A nanobody on a helical face of an Hpt domain

The target is an Hpt domain-containing protein from Kordiimonas, and the site is a patch of helices that poses a mixed chemical problem. V41, A42, I48 and A49 offer a small greasy surface, Q45 sits among them wanting hydrogen bonds, R44 brings positive charge, and E102 and D106 bring negative charge. A binder must bury the greasy part without leaving the polar part unsatisfied.

Target sequence: MGDTYPVFDESVFERMKSDVGDDVALMLLGSLQGEIGKGAVALRQHFIAQDYHMLENQAHALKSAVRSFGAMKLGEACLELEMAGKENRSWSELEQLLNDFESVSDETLSALKQ

The binder is a nanobody, a single antibody domain that reaches its target mainly through three loops, CDR1 to CDR3. Residue numbers simply count along each chain as shown.

Starting binder sequence: QVQLVESGGGLVQAGGSLRLSCAASGATFRPLIMTWFRQAPGKEREFVAAVQVEDGSTTYLPSVKGRFTISRDNAKNTVYLQMSSLKPEDTAVYYCGGYFRSLYNPSVRAYYWGQGTQVTVSS

Co-folded model of the target and the binder:
Amino acid sequence: MGDTYPVFDESVFERMKSDVGDDVALMLLGSLQGEIGKGAVALRQHFIAQDYHMLENQAHALKSAVRSFGAMKLGEACLELEMAGKENRSWSELEQLLNDFESVSDETLSALKQ
Amino acid sequence: QVQLVESGGGLVQAGGSLRLSCAASGATFRPLIMTWFRQAPGKEREFVAAVQVEDGSTTYLPSVKGRFTISRDNAKNTVYLQMSSLKPEDTAVYYCGGYFRSLYNPSVRAYYWGQGTQVTVSS
Repeated sequence: MGDTYPVFDESVFERMKSDVGDDVALMLLGSLQGEIGKGAVALRQHFIAQDYHMLENQAHALKSAVRSFGAMKLGEACLELEMAGKENRSWSELEQLLNDFESVSDETLSALKQ
Repeated sequence: QVQLVESGGGLVQAGGSLRLSCAASGATFRPLIMTWFRQAPGKEREFVAAVQVEDGSTTYLPSVKGRFTISRDNAKNTVYLQMSSLKPEDTAVYYCGGYFRSLYNPSVRAYYWGQGTQVTVSS
């Protein structure tokens, strides 16, 4: 299910460029890269603090941001963390999801630099 | 690869203050998050505070919020825990920890712990 999502759906980003122009879209993409980096560290910090609510909220916000640019695989990783936080799932399961999220985050950032 | 060394623990009267320090060394990693945990006798290790290295965002255990402050020296890999209005229930071994990212292979992340420093708060 989540395995079929692309790391980067270019059609989503092309639609954004059509809507706001190439220069603005590229500036927003740069801002997104920063947000992914900060968001990943924030998620780890909330996991370390065992704060379900803050983890859920951070995952939710990041999910919305990355999907708007076509980072669909990372969006799915965010959704999994959001739901696990909302459902108060075990911290060992959350750690596994967070490790996967960090890997997908690195992959996504690499793809966005292209 | 990362060594974390705590200092500043000791015996203090209730209501008093202590400042804990944690020096990190290790040239091949950079910190992402620095943390303090504590463990009282017969209890599980408990999160106390964390700070994100990049932007300074902090998280605290609710029972210490307003009494404890985590901070970092920008010029050094050193993190502090300023503890004030100390209570007997704050008695524990305090551990510095950190979540680090490898400079050689940025896909590698690891968590490291210090050896701990004893804090004892008497009534």

In the starting model, the binder's I33 and T35 (CDR1) and its framework residues F37 and F47 cover the target's greasy patch. From CDR2, A50, Q52, S57 and T59 gather around Q45, while D55 forms a salt bridge with K38. From CDR3, Y99 meets R44 and E102, and R101 and R109 pair with D106. Every structure and outcome below is a prediction model's reading of the interface; nothing here was measured at the bench.

Each round makes one replacement in the incumbent, the best design so far.

1. The first replacement is N to D at position 105, in CDR3. With it in place, the binder is predicted to underperform the incumbent by a wide margin, so the starting design stays. N105 has no steady contact with the target, and with D105 the model finds no placement it trusts. The contacts do not explain the fall. One inference is that a new negative charge is unwelcome on a loop that works beside the target's acidic E102 and D106.

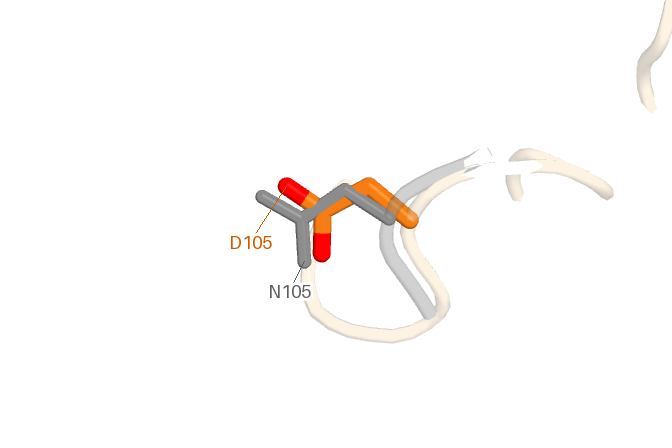
N to D at position 105, with the old side chain gray and the new one orange; no target residue (these are blue in the close-ups) lies near enough to be drawn. Here and below, any dashes link polar atoms that lie close in one sampled model; a bond that most other predictions lack is treated as absent in the text.

2. The effect of R to S at position 109 on predicted binding is strongly detrimental, and the incumbent is kept. R109, in CDR3, lies against the target's E102 and forms a salt bridge with D106. Serine is short and uncharged, so it can't replace that pairing, which probably contributes to the loss of a dependable pose.

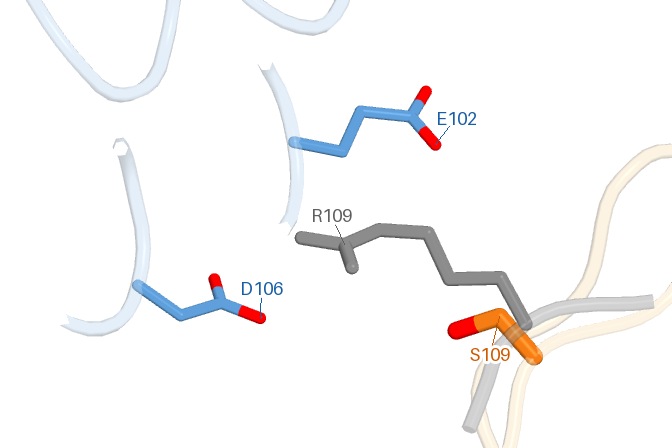
R to S at position 109, laid onto the earlier pose, near the target's E102 and D106.

3. Provided S to N at position 107 is present, the binder's hold on the target is predicted to loosen greatly; the incumbent stands. S107 only grazes the target's D106, and N107 leaves the model without a convincing arrangement. So slight a contact does not account for so large a drop.

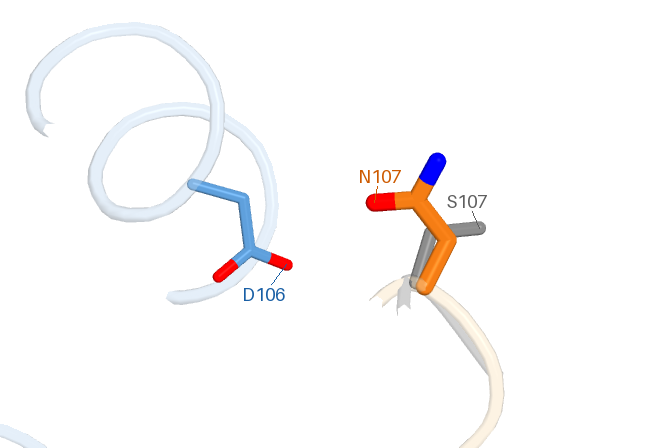
S to N at position 107, near the target's D106.

4. I to W at position 33: probably a much worse binder, by prediction, and not carried forward. I33, in CDR1, sits at the heart of the interface, against the target's V41, R44, Q45 and I48. Tryptophan is also greasy but far larger, and its bulk may be more than this spot can take. The model can't place the complex with confidence.

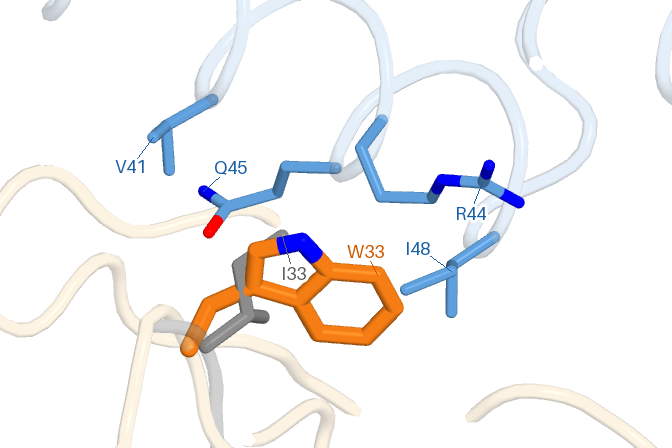
I to W at position 33, laid onto the earlier pose, with the target's V41, R44, Q45 and I48.

5. With I to Q at position 33 in place, the binder is expected to fall far behind the incumbent, which still has I33. The same four target residues are at stake. Glutamine is closer to isoleucine in size than tryptophan is, but it is polar, and placing it against V41 and I48 probably costs greasy contact. Again, no trustworthy pose emerges.

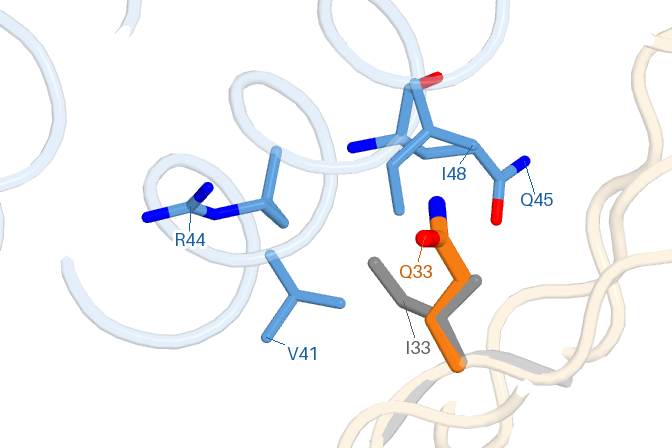
I to Q at position 33, laid onto the earlier pose, with the target's V41, R44, Q45 and I48.

6. The effect of T to K at position 59 on predicted binding is severely detrimental, and the incumbent remains. T59, in CDR2, forms a hydrogen bond with the target's Q45. Lysine is longer and positively charged, and it may not fit where the smaller threonine did. The model is left unsure how the two proteins meet.

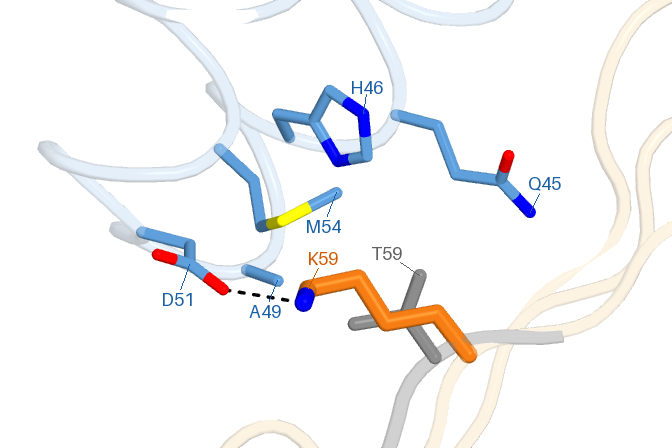
T to K at position 59, with the target's Q45, H46, A49, D51 and M54.

7. Provided Y to M at position 111 is present, the binder's hold on the target is predicted to tighten greatly, and this design becomes the incumbent. Y111, in CDR3, only skims the target's I48, whereas M111 rests firmly against it. A flexible, greasy side chain plausibly suits this greasy neighbor better than tyrosine with its polar hydroxyl. The salt bridge between the binder's D55 and the target's K38 disappears, yet the predicted ranking still rises.

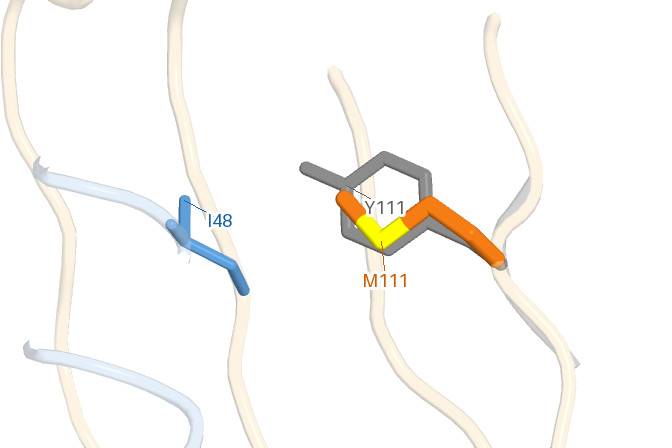
Y to M at position 111, beside the target's I48.

8. V to N at position 51, tried in the M111 design: probably a far worse binder, by prediction, so the incumbent is unchanged. V51, in CDR2, has only a faint contact with the target's Q45. Asparagine swaps a greasy side chain for a polar one, and confidence in the pose vanishes. The contact at this position is too small to explain the size of the effect.

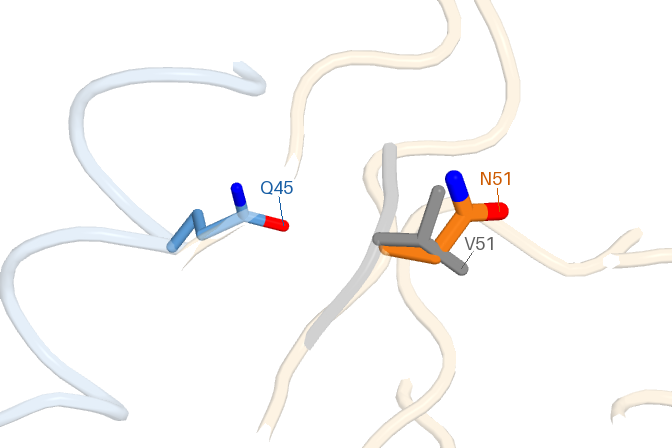
V to N at position 51, laid onto the earlier pose, near the target's Q45.

9. With Y to P at position 99 in place, the binder is predicted to do far worse than the incumbent, which is retained. Y99, in CDR3, both hydrogen-bonds to and lies against the target's R44 and E102. Proline has neither the aromatic ring nor the hydroxyl, so it probably can't supply those contacts, and the model offers no reliable pose.

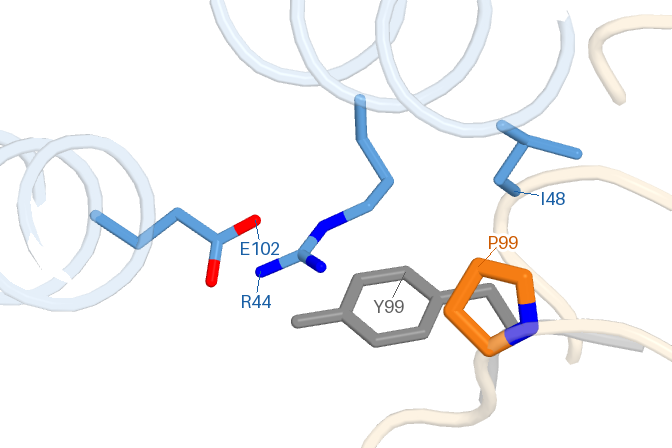
Y to P at position 99, laid onto the earlier pose, with the target's R44, I48 and E102.

10. The effect of M to W at position 111 on predicted binding is strongly detrimental, and M111 stays. Methionine here covers the target's I48. Tryptophan is greasy too, but larger and rigid, so greasiness alone does not seem to be enough. Its size may be the difficulty, since the model no longer commits to a pose.

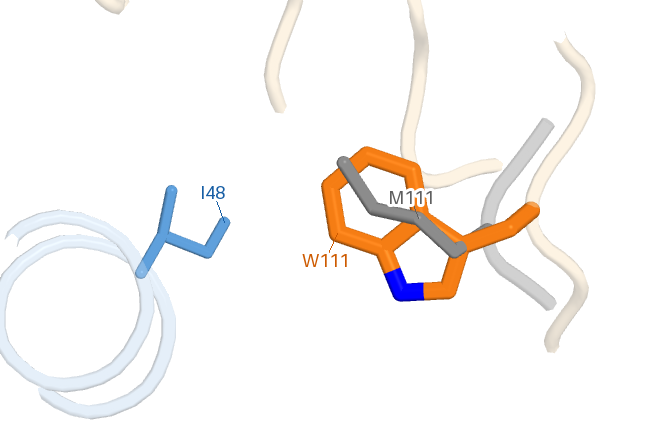
M to W at position 111, beside the target's I48.

11. Provided R to Y at position 109 is present, the binder's hold on the target is predicted to loosen greatly, and the incumbent keeps R109. Tyrosine has bulk that the serine of round 2 lacked, but like serine it has no positive charge for the target's D106. Both results fit the inference that the charge matters here. No confident arrangement is found.

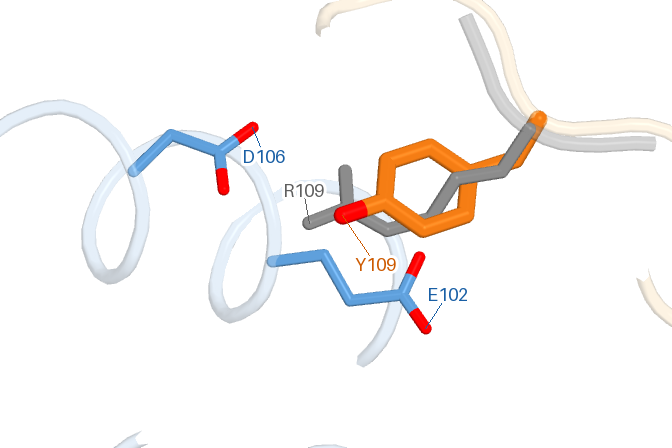
R to Y at position 109, laid onto the earlier pose, with the target's E102 and D106.

12. S to R at position 57: probably a much worse binder, by prediction, and it is set aside. In the incumbent, the backbone of S57 (CDR2) hydrogen-bonds to the target's Q45. R57 loses that bond and merely brushes A42 and Q45, while the binder's Y99 no longer lies against E102. Arginine's size and charge may disturb this snug region.

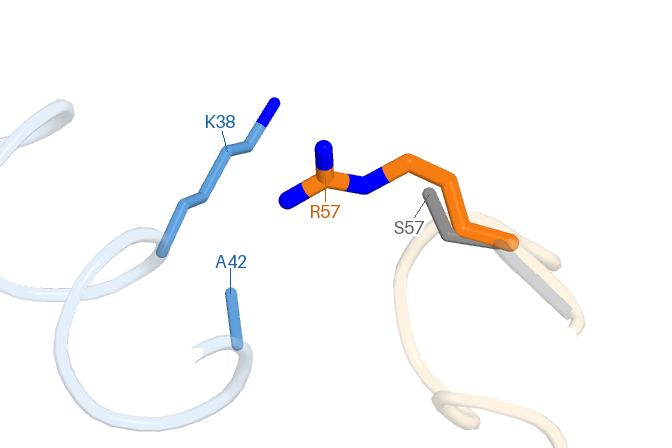
S to R at position 57, with the target's K38 and A42.

13. With Q to H at position 52 in place, the binder is predicted to trail the incumbent badly, so Q52 remains. Q52, in CDR2, lies against the target's V41, A42 and Q45, and its backbone hydrogen-bonds to Q45. Histidine's ring has a different size and shape, which may spoil the packing, and the model loses its confident pose.

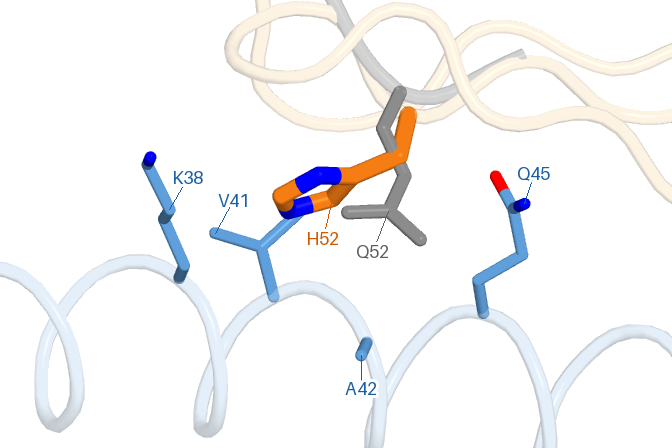
Q to H at position 52, laid onto the earlier pose, with the target's K38, V41, A42 and Q45.

14. The effect of I to L at position 33 on predicted binding is about neutral, and the incumbent keeps isoleucine. L33 still covers the target's V41 and Q45 but gives up R44 and I48. Elsewhere, the binder's F47 loses its contact with I48, and Q52 loses both its packing on Q45 and its backbone hydrogen bond to it. Leucine's similar size and greasiness may help to explain the near tie, though the lost contacts would suggest a drop.

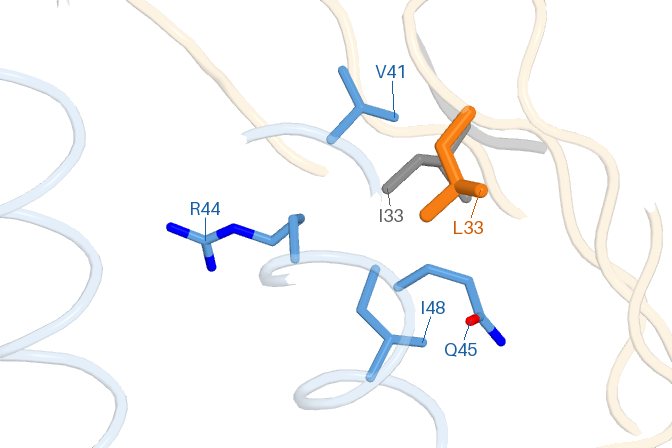
I to L at position 33, with the target's V41, R44, Q45 and I48.

15. Provided T to P at position 58 is present, the binder's hold on the target is predicted to tighten, a plain gain that makes this the incumbent, with M111 retained. Both T58 and P58, in CDR2, only lightly touch the target's Q45, and Q52 gives up its contact with A42. The contacts therefore do not explain the improvement.

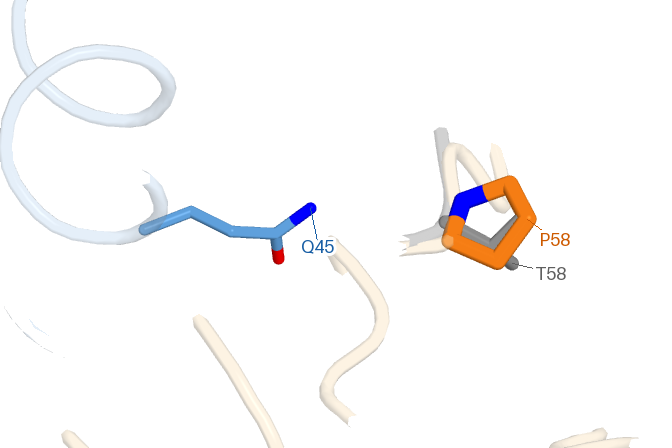
T to P at position 58, near the target's Q45.

16. A to R at position 50, tried in the design with M111 and P58: probably a far worse binder, by prediction, and the incumbent stands. A50, in CDR2, fits against the target's Q45. Arginine is much larger and charged, and probably too big for a place that alanine fills, so no dependable pose remains.

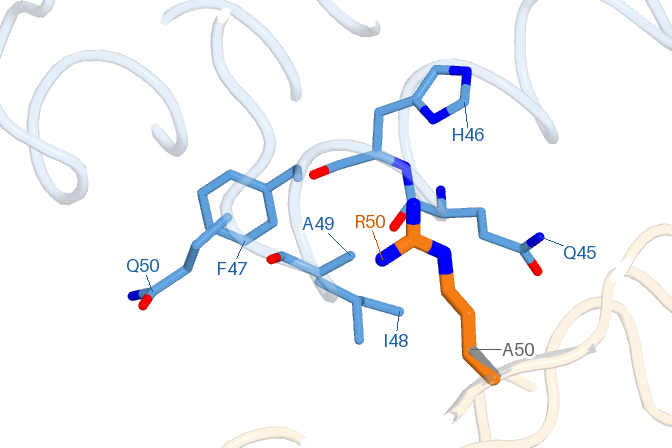
A to R at position 50, laid onto the earlier pose, with the target's Q45, H46, F47, I48, A49 and Q50.

The overall best is the design from round 15, which differs from the start by Y to M at position 111 and T to P at position 58. It is predicted to be far better than the start, and its modelled interface is confident.

Final binder sequence: QVQLVESGGGLVQAGGSLRLSCAASGATFRPLIMTWFRQAPGKEREFVAAVQVEDGSPTYLPSVKGRFTISRDNAKNTVYLQMSSLKPEDTAVYYCGGYFRSLYNPSVRAMYWGQGTQVTVSS

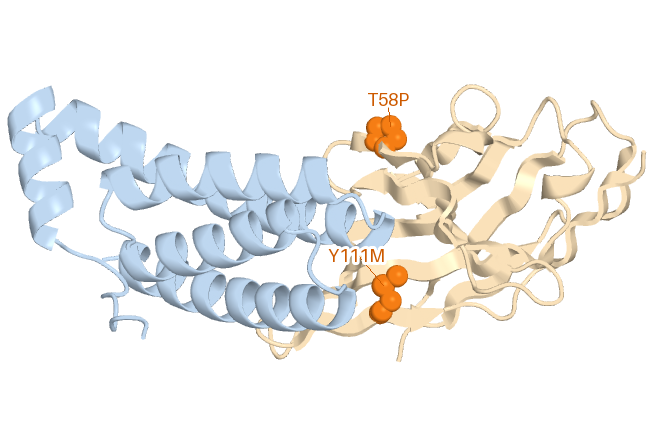
The whole final complex, with the target pale blue, the binder pale orange and the replaced side chains as orange spheres.

What does this target want from a binder? The predictions favor a medium-sized, greasy side chain at position 33, where isoleucine and leucine rank alike while tryptophan and glutamine fail. At 111 they favor methionine over both tyrosine and tryptophan. Around the target's Q45, they favor keeping A50, Q52, S57 and T59, and avoiding long, charged side chains at 50, 57 and 59. Facing the acidic E102 and D106, they favor arginine at 109 and tyrosine at 99. R101 also pairs with D106, but it was never varied, so its importance is only inferred.

Some lessons come without a clear reason. Proline at 58 helps, and changes at 51, 105 and 107 hurt, though these residues touch the target little or not at all. Light contact is no guarantee that a position is free to change. Most positions saw only one or two replacements, so these are leanings to test, not rules.